The target was a carrier domain-containing protein from a Bacillota bacterium.

Target sequence: MIQCHITEILHKKFGVSDKLLIARNWDEPLTGNLFRFSGVDLAYLFFELELVFEMRITSHYLDSYGFCSINSIAEIIRRCITYPQSC

Starting binder sequence: NELIIISEEEAERIEELAERVIERASKKNSELAERLKIIAQLILGQIKQSRKGGEEQFVISKKRLKEAVRILREALDILDNDDDDDDDDDQ

Co-folded model of the target and the binder:
């Protein structure tokens, strides 16, 4: 499950508490009050995800603010796995 | 580590810097320019996400605010220098 890989990275690399990484919070914006990520933190996360999933994610997925929550990020990754030519 | 609500003017300044990075990076075909564009888009997305609800409050630490401005200014410097040799004036 892609979300579980994302939460593992958030916990181990970004220090996010396991208590925050429960499924109820997977639609919460990472830059919101719950997670309090900056855009800089999102950039770091973006490149870590490319490394872990061994993929290149194009800037196109960022135009619609789609890189904002655990679930929206998981959707981007799922699309890249399903349609690797679009990445 | 102090959280602040930044003003609309400050948010617009960061937004303008990020948009300038995106514009200049879009003119290049280099991998570095693509990665700088992505960084700027993520910072810009934070600001635009905050505006979607009609509430224009940006809660950010002073340290993170300074980092965002510094990163965007550094990106502009890199993009201006990727023609090599140039820089202060026309080559």

All structures and binding outcomes here were predicted by computer, and none was measured.

The first design combined I38V, Q41E and L42M, and predicted binding was weaker. All three sat on the binder's second helix. V38 traded the target's L62 for F47, while M42 kept the leucine's hydrophobic partners. Q41 had donated a hydrogen bond to the target's D63, and glutamate put a negative charge beside that aspartate instead. Repulsion was a plausible culprit, though the swaps were not separated. None was kept.

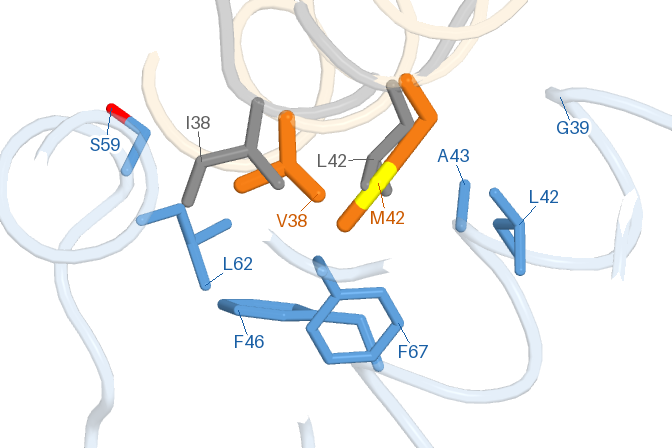
L42M and I38V near the target's A43, F46, L62 and F67, with old side chains gray, new ones orange and target residues blue. Only one of the repeated predictions is pictured each time, with dashes for its possible hydrogen bonds; the discussion ignores those that don't recur across predictions.

E34F, on its own, was predicted to be damaging and was dropped. The binder's glutamate had hydrogen-bonded to the target's S59, including its backbone. Phenylalanine lay against the target's R56 but had no polar atoms to offer the serine, which suggested that this spot needed a hydrogen-bond acceptor more than bulk.

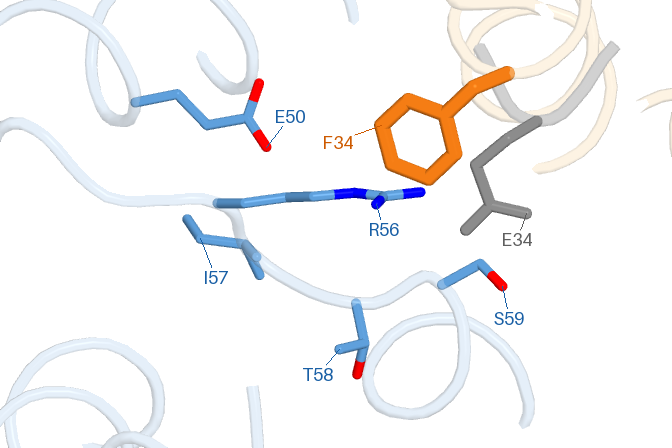
E34F beside the target's R56, T58 and S59.

With E34D and K62E, predicted affinity increased, and this design became the parent sequence. The shorter carboxylate preserved the hydrogen bonds to the target's S59, and the binder's I38 and Q49 picked up the target's T58 and P29, respectively. Binder position 62 had no lasting contact either way. Aspartate may have let the helix settle more snugly, but neither swap was tested alone.

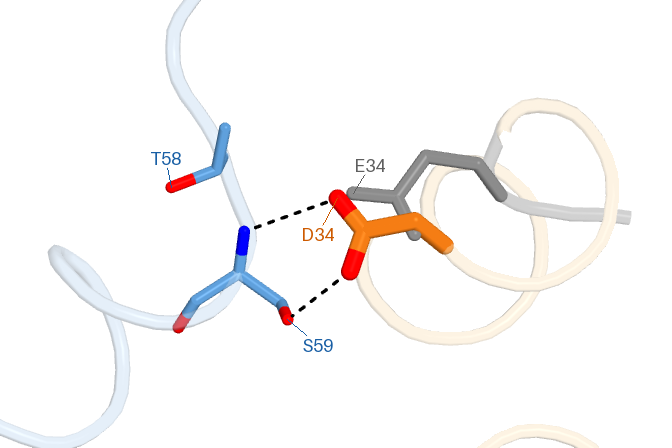
E34D with the target's T58 and S59.

Next came A11V, R24K and D86E, whose predicted effect was positive, so all were carried forward. The first two lay in the binder's first helix and the third in its acidic tail. None engaged the target steadily before or after, leaving the gain unexplained by contacts.

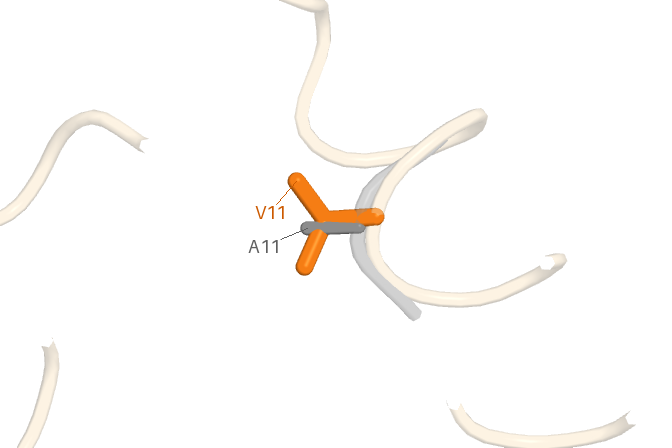
A11V, with no target residue close enough to draw.

E31R, L42K and E67D made predicted binding much weaker and were discarded. The complex could no longer be modelled reliably, so only the old contacts offered clues. The binder's E31 had formed a salt bridge with the target's R56, which an arginine would be expected to repel. The binder's L42 had nestled among the target's L42, A43, F46, L62 and F67, a costly place to bury a lysine. Binder E67 had only grazed the target.

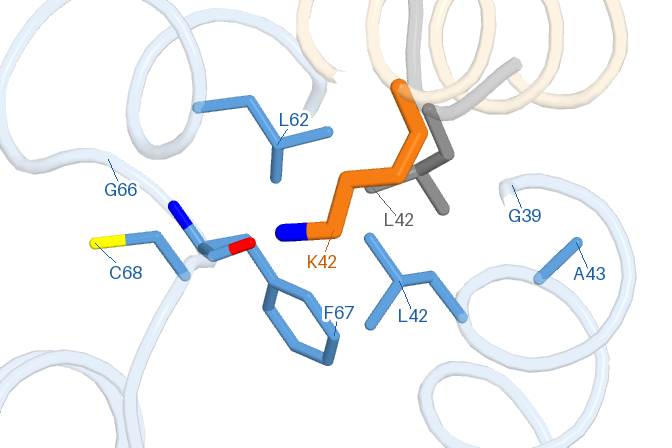
L42K laid onto the earlier design's pose, near the target's L42, A43, L62 and F67.

Predicted affinity also fell sharply with E31D, L42F and I43A, and the parent sequence stayed. The binder's D31 still paired with the target's R56, and F42 occupied the same hydrophobic patch, but A43 lost the isoleucine's contact with the target's V40. Further along the helix, binder D34 and K37 both let go of the target's S59. The bulky ring, the trimmed side chain next to it, or both may have shifted the helix.

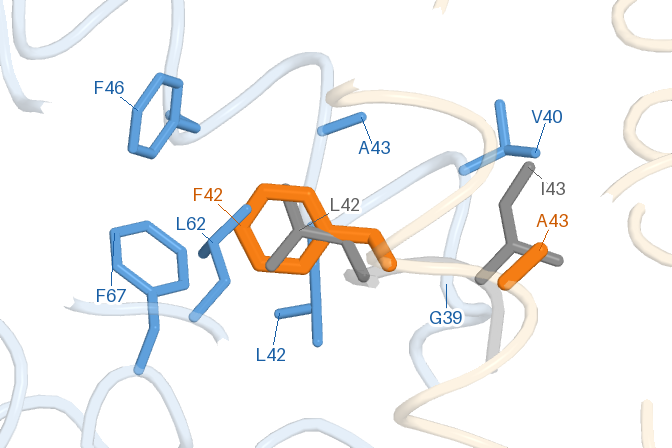
L42F and I43A with the target's V40, A43, F46, L62 and F67.

Q41N, Q49K and R64P together were predicted to be severely damaging and were not retained. No trustworthy binding mode emerged. In the parent sequence, Q41 had bonded to the target's D63 and Q49 had rested on its P29. R64, on the binder's third helix, had stretched across the target's S38 and V40 and formed a salt bridge with D41. Proline removed that charge and probably disturbed the helix as well.

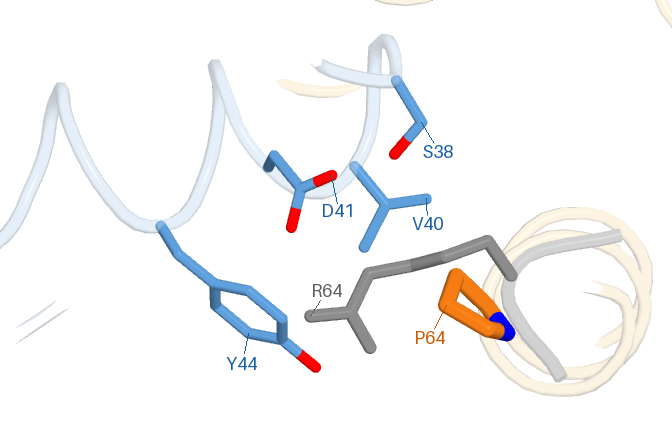
R64P laid onto the earlier design's pose, beside the target's S38, V40, D41 and Y44.

The single swap Q46N weakened predicted binding and was set aside. Asparagine still touched the target's T31, S38 and G39, but the glutamine's hydrogen bond to the G39 backbone was gone, and the binder's I71 came away from the target's V40. Being one methylene shorter, the amide apparently could not reach its partner.

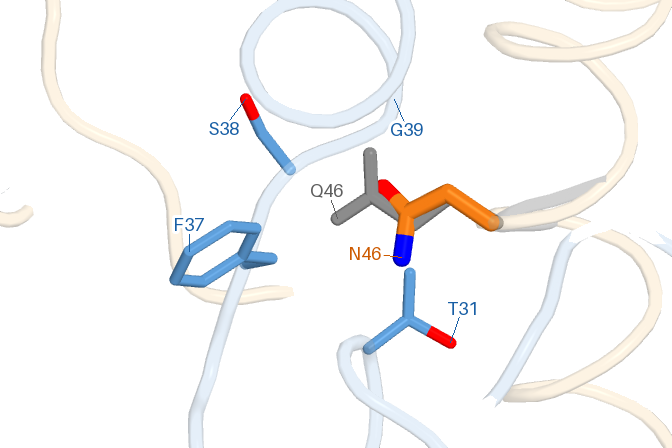
Q46N near the target's T31, S38 and G39.

For I43V, Q46L and E67Q, the predicted effect was strongly negative, and none was adopted. The binder's placement became too uncertain to read new contacts. Leucine could not have supplied the hydrogen bond to the target's G39, in keeping with the Q46N result, and valine offered less surface toward the target's V40. Their shares of the loss were unknown.

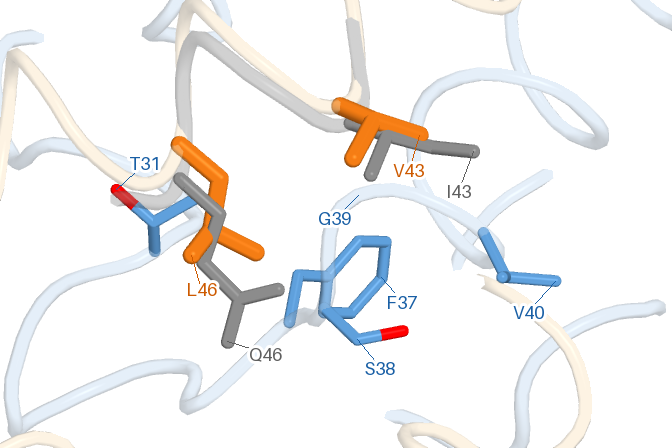
Q46L and I43V with the target's T31, S38, G39 and V40.

E12D with I71L strengthened predicted binding, giving a new parent sequence. Binder position 12 stayed clear of the target, while L71, on the third helix, met the target's V40 as isoleucine had. New contacts appeared elsewhere, from the binder's D34, Q41 and K48 to the target's S59, L62 and Y65, respectively. That hinted at a closer overall fit, without showing which swap produced it.

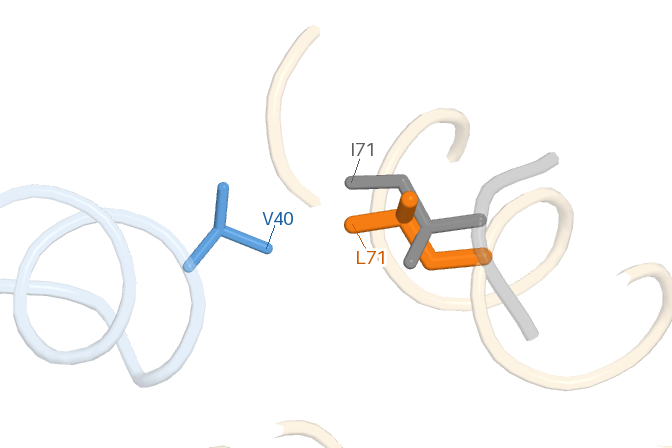
I71L next to the target's V40.

A design carrying L42I, G45H and E67Q showed a large drop in predicted affinity and was abandoned. The binder's I42 kept the target's L42, A43 and F46 but lost L62 and F67, so branching near the backbone seemed a poor match for the patch. Binder H45 merely brushed the target's C68, and Q67 lost the glutamate's hydrogen bond to the target's Y44. Binder K48 also parted from the target's Y65.

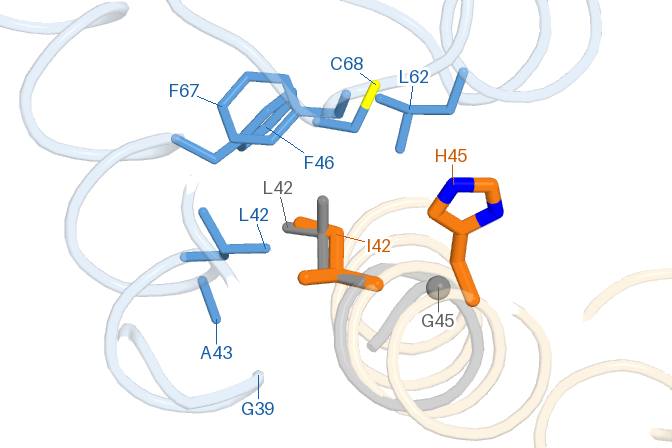
L42I and G45H near the target's F46, L62, F67 and C68.

I6V was predicted to be advantageous and joined the parent sequence. This loop residue near the binder's N-terminus had no stable target contact in either form, so the contacts gave no reason for the improvement.

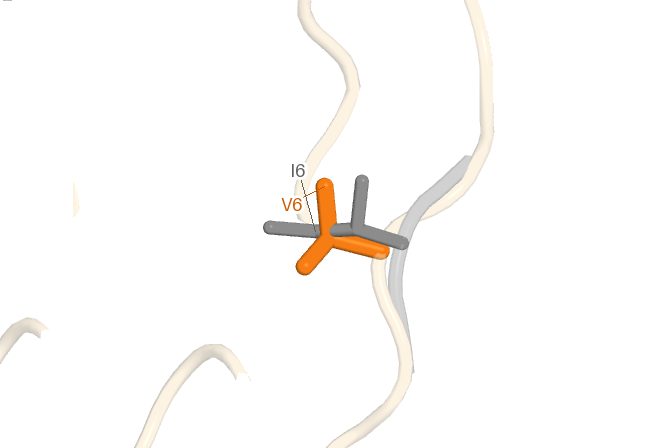
I6V, with no target residue near enough to be shown.

Predicted affinity rose with I47V, G53S and E56N, and all three were kept. None of the new side chains held on to the target. The loop swap E56N actually gave up a hydrogen bond to the target's N33, while the binder's Q49 gained a contact with its T31. Any benefit was probably indirect.

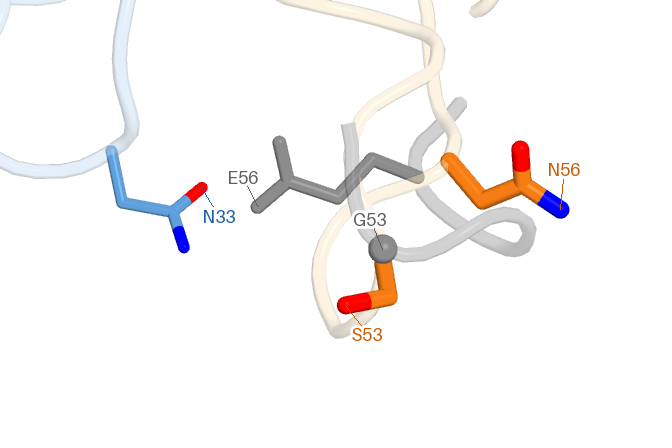
E56N and G53S with the target's N33.

E55A and Q57E, in the same binder loop, left predicted binding about the same, and the parent sequence was retained. Alanine erased the hydrogen bond from E55 to the target's N33, and position 57 had no steady partner either way. Bonds from this loop to N33 again looked dispensable.

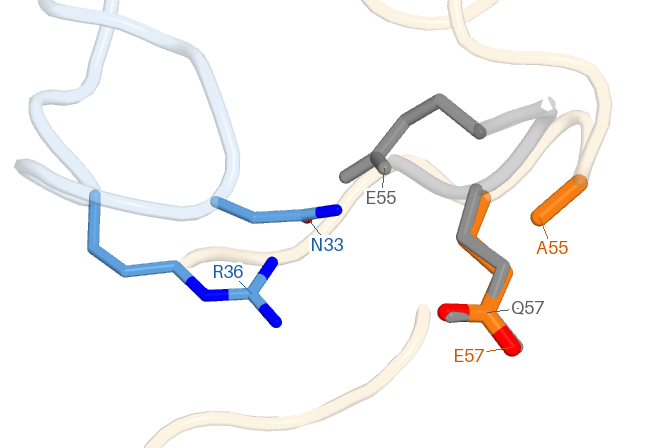
E55A and Q57E near the target's N33 and R36.

The combination of E31I, D34G and R35E had a negative predicted effect and was not taken forward. The binder's I31 lost the salt bridge to the target's R56, and G34 lost the hydrogen bonds to its S59. Binder E35 still leaned on the target's F47 but could not replace the arginine's salt bridge with E50. Stripping this polar cluster likely outweighed any relief of repulsion between binder R35 and target R56.

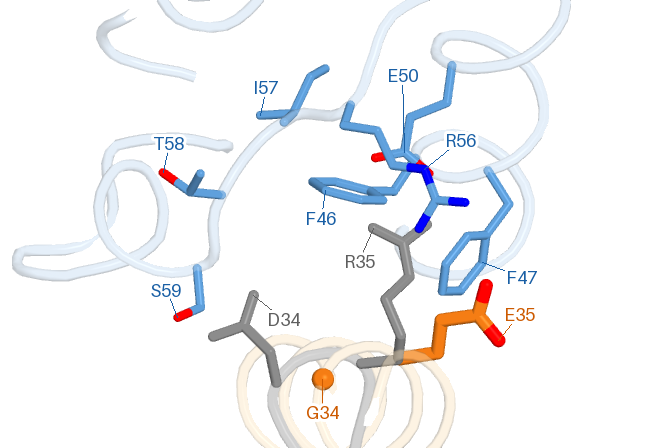
R35E and D34G beside the target's F47, E50, R56 and S59.

E67V alone was predicted to be tolerated, with no real change, and the parent sequence stood. Valine maintained the contact with the target's V40 and gave up the hydrogen bond to its Y44. That bond therefore seemed to add little, which cautioned against blaming binder position 67 for the earlier losses.

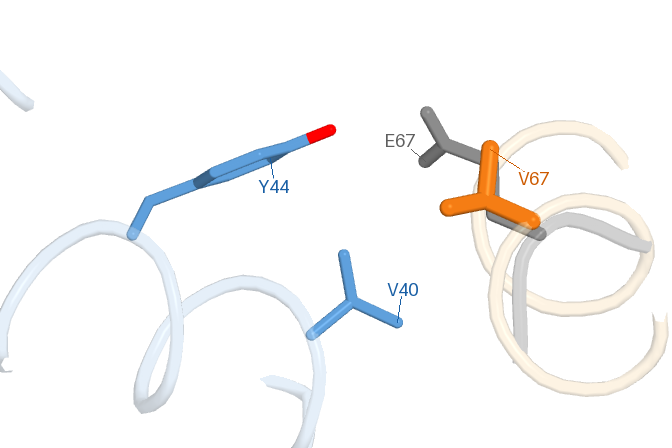
E67V with the target's V40 and Y44.

With K37P, I38V and E67Q, predicted binding was far weaker, and the swaps were rejected. The binder's K37 had lain against the target's S59 and formed a salt bridge with D63, and proline did neither. Binder V38 slid from the target's T58 and S59 toward F47 and L62, and D34 lost S59 too, whereas Q67 kept the glutamate's contacts. Distortion of the second helix by proline was a likely cause.

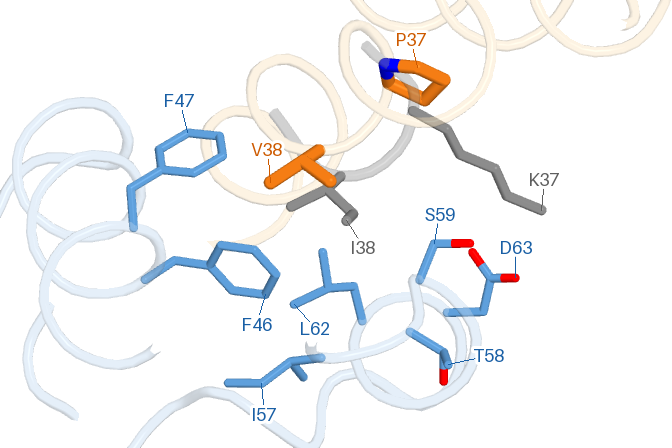
I38V and K37P near the target's F46, S59, L62 and D63.

K37Q, I39V and A68F were predicted to be highly damaging and were left out. The binder's Q37 stayed on the target's S59 but forfeited the salt bridge to D63, while V39 still met its F47. F68, on the binder's third helix, pressed against the target's S38 and V40, where alanine had hardly reached. Since binder I38 and L44 lost the target's T58 and Y65, the ring may have wedged the partners apart, though the missing charge could also have mattered.

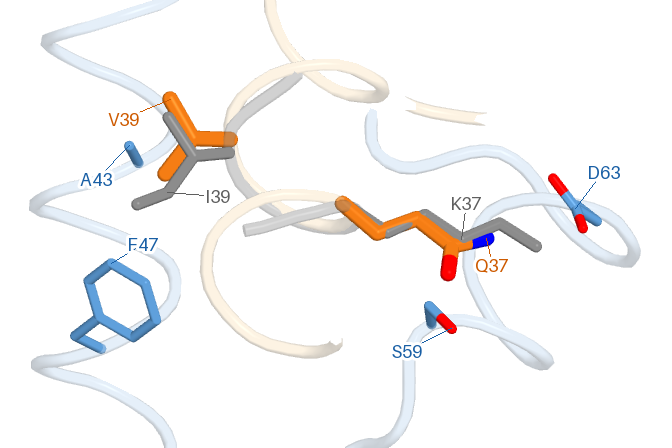
K37Q and I39V with the target's A43, F47, S59 and D63.

The best design overall was the one that introduced I47V, G53S and E56N, on top of I6V, A11V, E12D, R24K, E34D, K62E, I71L and D86E. Its interface was modelled with confidence, and its predicted binding was far stronger than the starting binder's.

Final binder sequence: NELIIVSEEEVDRIEELAERVIEKASKKNSELADRLKIIAQLILGQVKQSRKSGENQFVISEKRLKEAVRLLREALDILDNDDDDEDDDDQ

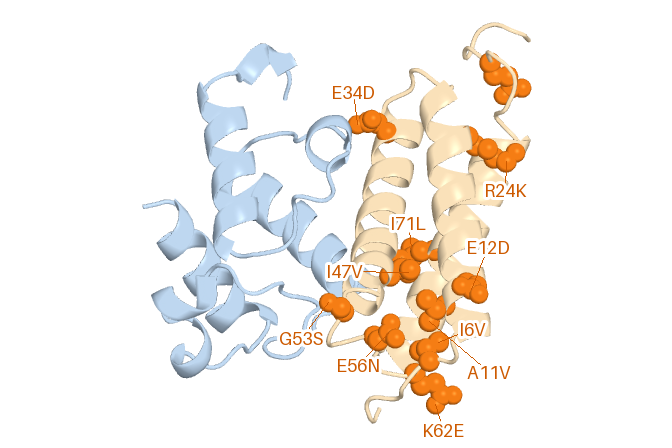
The whole final complex, with the target pale blue, the binder pale orange and side chains that differ from the start as orange spheres.

Taken together, the predictions favored an unbroken second helix with a hydrophobic center. Leucine at binder position 42 covered the target's L42, A43, F46, L62 and F67, with isoleucines at 38 and 39 against its F46 and F47. Around this core, single swaps supported a carboxylate at binder position 34 for the target's S59 and a full-length glutamine at 46 for its G39 backbone. Grouped swaps, less decisively, favored keeping binder E31 opposite target R56, R35 opposite E50, K37 and Q41 opposite D63, and R64 opposite D41. Binder position 67 accepted valine, and the loop's bonds to the target's N33 appeared optional.

The predictions argued against prolines in the contact helices, like charges facing the target's R56 or D63, replacing the binder's L42, and added bulk at binder positions 45 and 68, although each of these was seen only alongside other swaps. The predicted gains came from preserving the main contacts while making mostly conservative swaps, many of them away from the target.